Target, an orphan protein from Gammaproteobacteria (possibly one domain of it): MSVISIYQEPKDLFLKLAREGRRAWTSDSKVDTADHLFNYCITAHSLRDWCIKHLSIPEKEFHEVCNTYERLKWCRDIANSSKHFGLMADKKSTVSKVSDIKDELVTITPDGQSSSTTHSRDSFIIEKSNGESELLMMFLFYSFSNWEEIFDKYQIPRYPDSLKTEMFIEFT

Starting minibinder, 67 residues: MAKLLHSLENKDYKVEVYENNGLQYPVVIPKDENGDIDESKTMKDSEFSLKELESMTPEELAKFFVS

Backbone model:
């Protein structure tokens, strides 16, 4: 049972995940982006325990399903780094660091055409232990999609399909 | 002149991916509760990573918003 009243079921934490993803994507400062990225990863990893309790299934079984998703392992590793002053020393970590980058953004205007101008924003890139990397937008999209798939697999109630879209798109 | 590369839809959205001046980009079109285009809503100015937009196929970009 959650101490905070608005967090009672996995779907409440799923909605929080979308909110943190949107905040990470739309923040104008490096510090705020980093704070929301960590909060996103903490929330994504916490969803494991909430789903285990909701489904009343063995925790090892559910963690094994989650660990088939590389990006949920990245969420785990990033969340654990916030708790343990760095990544764990063992060889299980799949993230080597989260590095600062300047990302070039393009604006899509209301009539659906790109603008001719771009601007630079402070952002992050997830660098994996295998040498591969992923930019923030793709990380948020795919890790959120991984949780959508898990919720659907176990028929866990969730909010509408529009949540992932609304992390990145706003409508009038 | 923008060229349509791909489109995809579900019950909430239609996404059309266009190309113009060498850049592909999504146009996300909301639907109403009846599944019809909701003409009262339009996509606001939205920012995307240029590098990430260019890294996807048109099909991948459409699925990004309609999966």
């Amino acid at each position: 049972m959650s101490v905070i009243s608005i967090y009672q079921e996995p779907k409440d934490l799923f909605l929080k995940l979308a909110r943190e993803g949107r905040r990470a994507w739309t923040s104008d400062s490096k510090v705020d982006t980093a704070d929301h990225l960590f909060n996103y990863c903490i929330t994504a990893h916490s969803l494991r325990d909430w789903c285990i309790k909701h489904l009343s299934i063995p925790e090892k079984e559910f963690h094994e399903v989650c660990n088939t998703y590389e990006r949920l392992k990245w969420c785990r590793d990033i969340a654990n780094s916030s708790k343990h002053f760095g990544l764990m020393a063992d060889k299980k970590s799949t993230v080597s660091k989260v590095s600062d980058i300047k990302d070039e953004l393009v604006t899509i205007t209301p009539d659906g055409q790109s603008s001719s101008t771009t601007h630079s924003r402070d952002s992050f890139i997830i660098e994996k232990s295998n040498g591969e990397s992923e930019l923030l937008m793709m990380f948020l999209f795919y890790s959120f999609s991984n949780w959508e798939e898990i919720f659907d697999k176990y028929q866990i109630p969730r909010y509408p399909d529009s949540l992932k879209t609304e992390m990145f798109i706003e409508f009038t | 002149m923008a060229k349509l590369l791909h489109s995809l839809e579900n019950k909430d959205y239609k996404v059309e991916v266009y190309e113009n001046n060498g850049l592909q980009y999504p146009v996300v079109i909301p639907k109403d509760e009846n599944g019809d285009i909701d003409e009262s809503k339009t996509m606001k100015d939205s920012e995307f990573s240029l590098k990430e937009l260019e890294s996807m196929t048109p099909e991948e970009l459409a699925k990004f918003f309609v999966s």

The site centres on an exposed target strand, Glu104 to Ile108, whose backbone pairs with binder residues 46 to 50. On one side, a binder loop follows the target's tail, Ile169 to Thr172. On the other, the binder's helices meet a hydrophobic patch around target Met137, Met138 and Phe141. All structures and outcomes here are computed, not measured in an assay.

## Step 1: Tyr13His + Ser46Thr

The thing to know about Tyr13His + Ser46Thr is that it strengthens the predicted interaction. His13, on the binder's second strand, stays against target Ser162 and Thr165 but gives up tyrosine's contact with Phe171 and hydrogen bond to Glu166. Thr46 keeps the backbone bond to target Ile108. Threonine's branched side chain may steady the pairing strand, but neither change is tested alone. Both enter the working design.

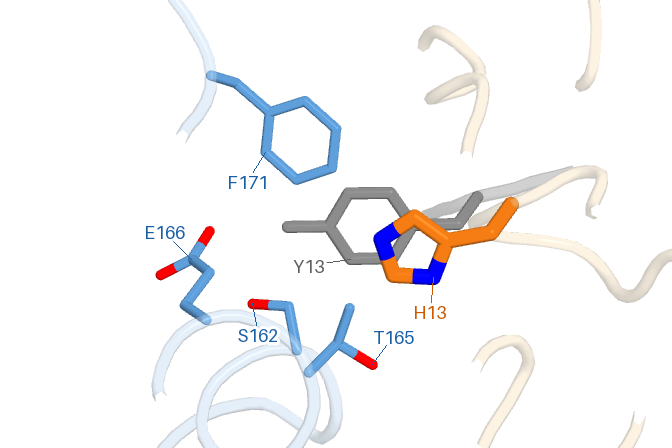
Tyr13His by target Ser162, Thr165, Glu166 and Phe171, with the old side chain gray, the new one orange and target residues blue. The close-ups each come from a single predicted structure, whose polar contacts are dashed; the description keeps to bonds found in a majority of the models.

## Step 2: Phe48Tyr

Of the working design and the Phe48Tyr variant, neither is the better predicted binder. On the pairing strand, tyrosine retains the backbone bond to target Val106 and the contact with Ile108, but loses Ile169. The hydroxyl finds no partner, and Phe48 stays.

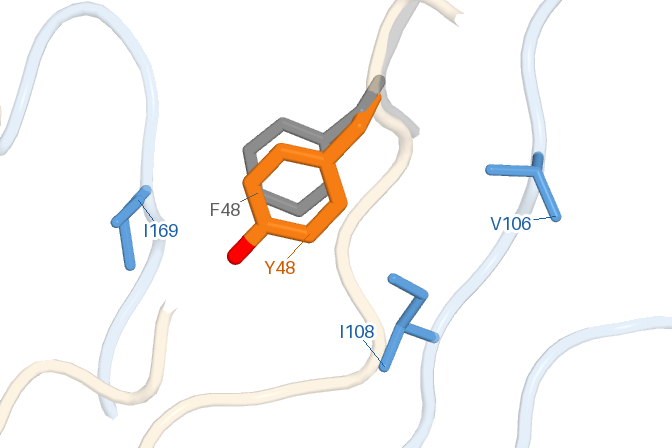
Phe48Tyr beside target Val106, Ile108 and Ile169.

## Step 3: Phe48Leu

With Phe48Leu, modelled binding persists essentially unchanged. The smaller side chain loses target Ile108 and Ile169, while the backbone bond to Val106 survives. This suggests that strand pairing matters more here than the ring. The change is not kept.

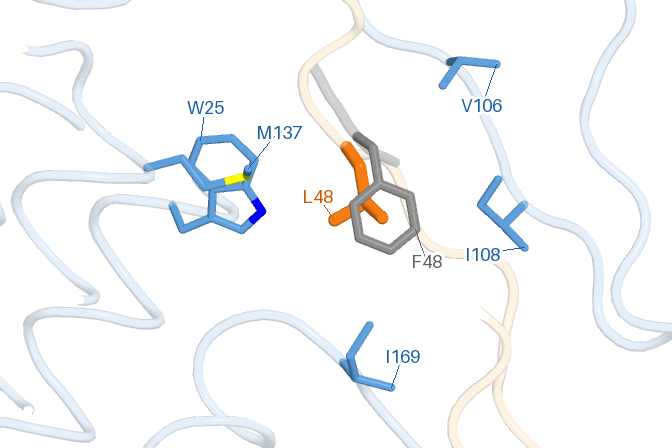
Phe48Leu among target Trp25, Val106, Ile108, Met137 and Ile169.

## Step 4: His13Tyr + Thr46Gln

For the His13Tyr + Thr46Gln variant, predicted binding strength shrinks. Tyr13 recovers target Glu166 and Phe171, and Gln46 reaches target Ile169 and hydrogen-bonds to the Glu170 backbone. Elsewhere, binder Lys51 loses target Lys102 and Leu135. Glutamine may support the strand less well than threonine, though the two changes cannot be separated. Both are dropped.

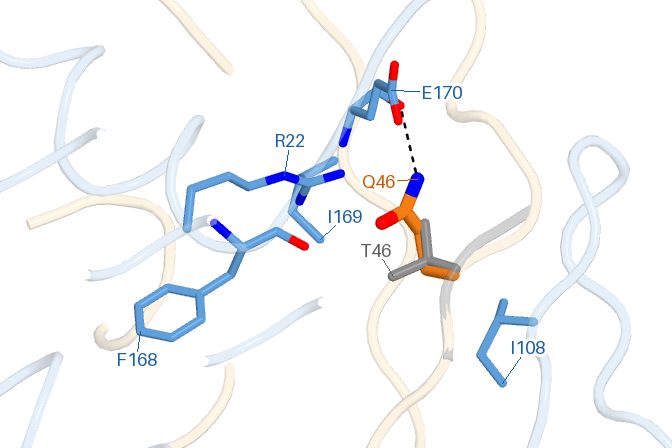
Thr46Gln near target Ile108, Ile169 and Glu170.

## Step 5: Thr42Asn

After Thr42Asn, computed affinity holds. This loop residue bonds to target Thr172 through its backbone, which asparagine supplies equally well, so the side chain probably matters little. Thr42 stays.

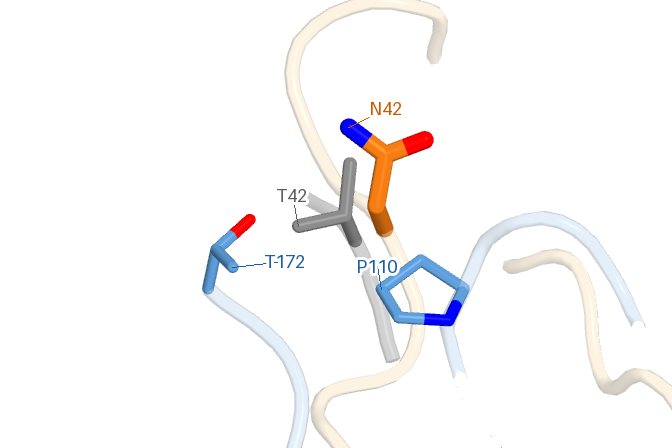
Thr42Asn with target Pro110 and Thr172.

## Step 6: Glu52Arg

Introduced into this binder, Glu52Arg is a large setback for predicted binding. Glu52, in the first helix, lies against target Leu135 and Met137 and hydrogen-bonds to the backbone of Leu136 and Met137. Arginine trades all this for contact with target Met138. A carboxylate can accept hydrogen bonds from backbone NH groups and arginine's side chain cannot, which likely explains the loss. Glu52 stays.

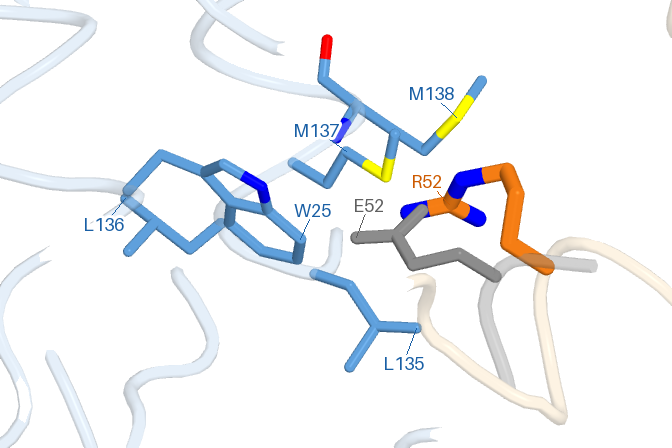
Glu52Arg beside target Leu135, Leu136, Met137 and Met138.

## Step 7: Phe64Asp

Phe64Asp leaves the predicted interaction about where it was. The ring, on the second helix, touches target Met137, Phe141 and Phe168. Aspartate keeps Phe141 and hydrogen-bonds to target Tyr142, which may offset the lost hydrophobic contact. The working design retains Phe64.

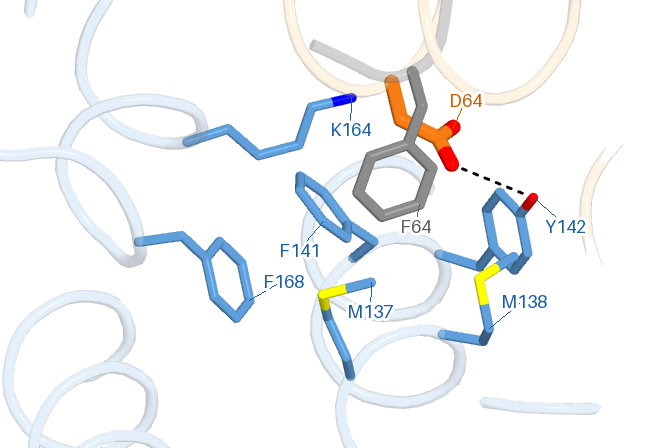
Phe64Asp near target Met137, Phe141, Tyr142 and Phe168.

## Step 8: Asp45Glu

Between the working design and the Asp45Glu variant, the prediction favors neither. Both acids rest on target Thr107 from the loop before the pairing strand, and the extra length reaches nothing new. Asp45 stays.

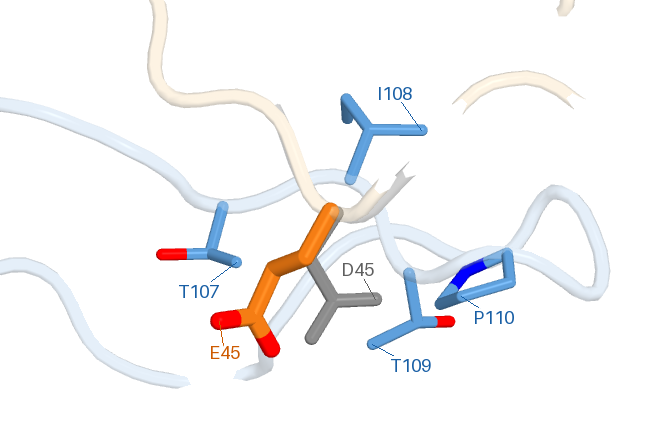
Asp45Glu alongside target Thr107 to Pro110.

## Step 9: Val28Gly

With Val28Gly, modelled binding deteriorates relative to the working design. Valine, on the third strand, covers target Ile169 and Phe171, whereas glycine only grazes Phe171. The likely cost is lost hydrophobic cover for the tail, perhaps along with a floppier strand. Val28 stays.

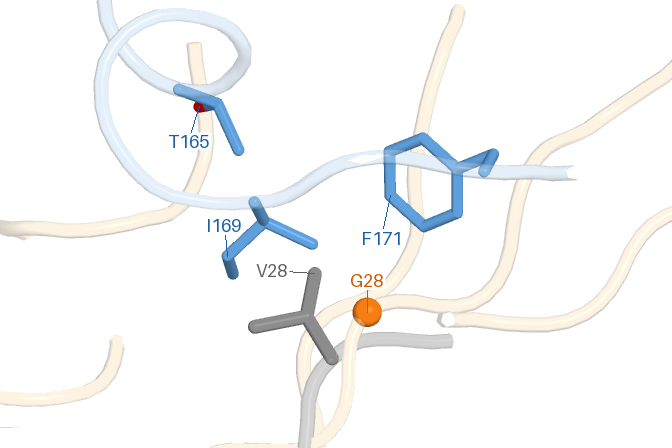
Val28Gly facing target Thr165, Ile169 and Phe171.

## Step 10: Thr46His

For the Thr46His variant, expected binding strength falls. Histidine keeps the backbone bond to target Ile108 and adds contact with Ile108 and Ile169, so the contacts do not explain the result. Together with step 4, it hints that a compact, strand-favoring residue fits best. Thr46 stays.

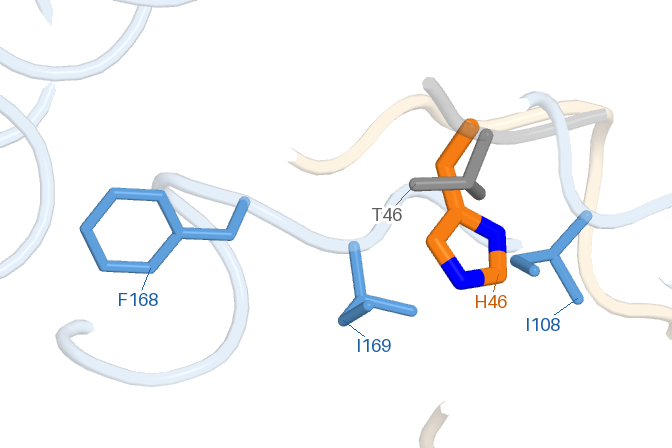
Thr46His near target Ile108, Phe168 and Ile169.

## Step 11: Phe48Met

Following Phe48Met, predicted affinity holds. Methionine preserves the backbone bond to target Val106 and touches Ile108 but not Ile169. As with tyrosine and leucine, the exact side-chain shape seems unimportant, and Phe48 remains.

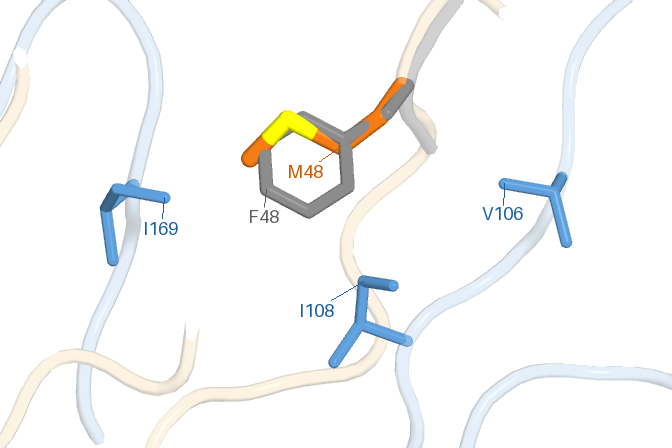
Phe48Met beside target Val106, Ile108 and Ile169.

## Step 12: Leu50Val

Leu50Val is an improvement for predicted binding. At the start of the first helix, valine keeps the backbone bond to target Glu104 and the contacts with Glu104 and Val106, while letting go of Thr118. Binder Thr46 also gains target Ile169. The shorter side chain may let the paired strands settle together better. Val50 joins the working design.

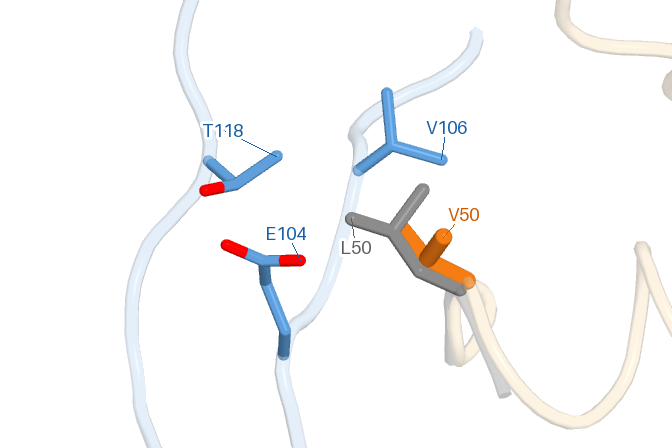
Leu50Val with target Glu104, Val106 and Thr118.

## Step 13: Glu52Asp

As a result of Glu52Asp, computed affinity increases. Aspartate lacks glutamate's hydrogen bonds to the target backbone, but touches Met138 as well as Leu135 and Met137. Binder Glu47 gains a salt bridge to target Arg121, and binder Ser49 and Val50 reach target Met137 and Leu105, respectively.

This revises the reading of step 6: those hydrogen bonds appear dispensable, and a short, negatively charged side chain may be what suits this spot. Asp52 is carried forward.

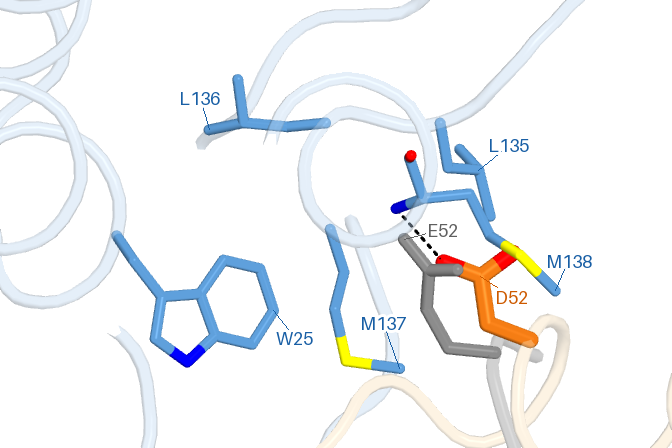
Glu52Asp beside target Leu135, Leu136, Met137 and Met138.

## Step 14: Tyr25Met + Phe65Ser

The thing to know about Tyr25Met + Phe65Ser is that it greatly weakens the predicted interaction. Met25, on the third strand, still lies along target Ile108, Gln113 and Ser114, but loses tyrosine's hydrogen bond to the Gly112 backbone. Ser65, on the second helix, keeps its backbone bond to target Thr165 but loses the ring's contacts with Phe168 and Ile169. Either loss, or both, could be responsible, and neither change is kept.

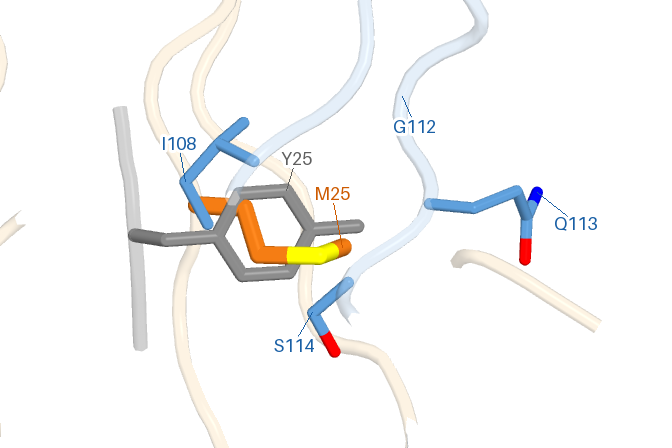
Tyr25Met against target Ile108, Gly112, Gln113 and Ser114.

## Step 15: Met43Phe

With Met43Phe, modelled binding stays about level. This loop residue still touches target Ile108 and Phe171, and exchanges Ile169 for Thr109 and Pro110. That looks like an even trade between hydrophobic side chains, and Met43 remains.

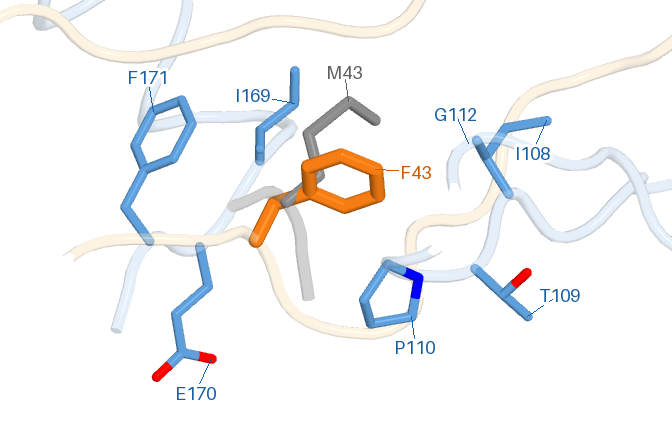
Met43Phe among target Ile108, Thr109, Pro110, Ile169 and Phe171.

## Step 16: Lys41Phe

For the Lys41Phe variant, predicted binding strength shrinks. The loop lysine only brushes target Phe171 and Thr172, while phenylalanine makes fuller contact with Thr172. The contacts do not account for the decline, though a greasy ring may be poorly suited to this edge of the interface. Lys41 stays.

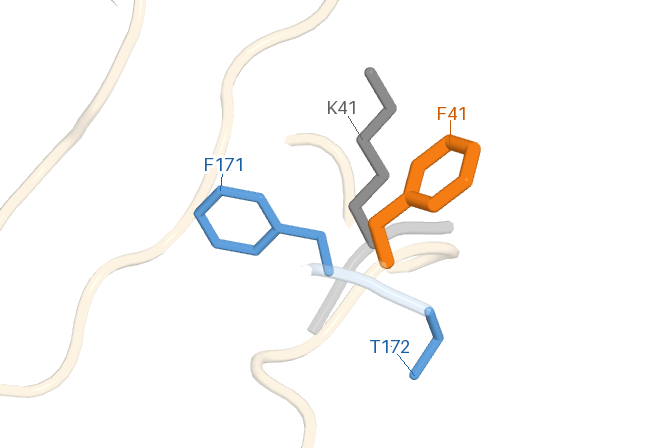
Lys41Phe near target Phe171 and Thr172.

## Step 17: Ala2Leu + Phe64Ile

As a result of Ala2Leu + Phe64Ile, expected affinity decreases sharply. Near the binder's N-terminus, Ala2 hardly reaches target Gln113, while Leu2 meets target Gly112. Ile64 keeps target Met138 and Phe141 but loses Tyr142, and binder Glu47 loses its backbone hydrogen bond to target Trp25.

Isoleucine may sit badly in the helix, or leucine may crowd the target loop. Aspartate is tolerated at position 64 in step 7, so ring loss alone is a doubtful explanation. Both changes are dropped.

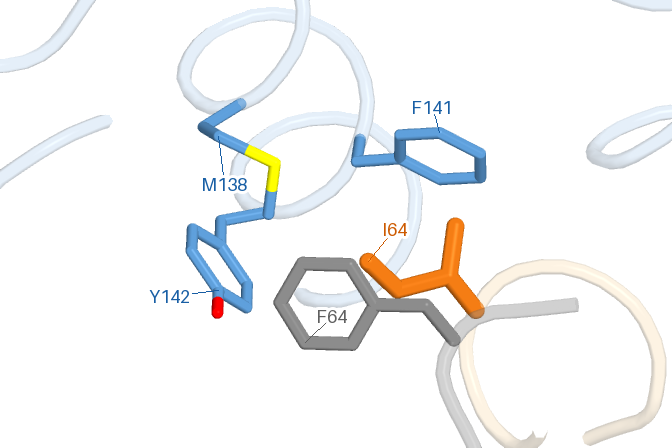
Phe64Ile beside target Met138, Phe141 and Tyr142.

## The resulting design and what the target wants

The best design carries Tyr13His + Ser46Thr + Leu50Val + Glu52Asp. It is predicted to bind far better than the start, with a confidently modelled interface.

Its sequence: MAKLLHSLENKDHKVEVYENNGLQYPVVIPKDENGDIDESKTMKDTEFSVKDLESMTPEELAKFFVS

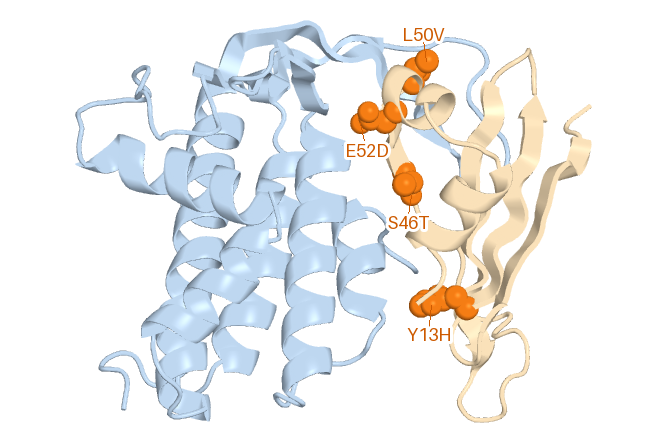
The whole complex, target pale blue and binder pale orange, with side chains that differ from the start as orange spheres.

The predictions favor a binder built on backbone pairing: positions 46, 48 and 50 with target Ile108, Val106 and Glu104, and positions 42 and 44 with target Thr172 and Glu170. They prefer compact side chains at key points, namely threonine at 46, valine at 50 and aspartate at 52. Binder His13 comes along with Thr46, so its own contribution is unknown.

Around that pairing, they favor hydrophobic cover for the target's tail, with valine at 28 and methionine or phenylalanine at 43. Binder Tyr25 and Phe65 are best kept, although they are only tested together. Position 48 accepts several large, mostly nonpolar residues, while 42 and 45 tolerate similar polar ones.

The predictions argue against arginine at 52, glycine at 28, histidine and possibly glutamine at 46, phenylalanine at 41, and leucine at 2 combined with isoleucine at 64.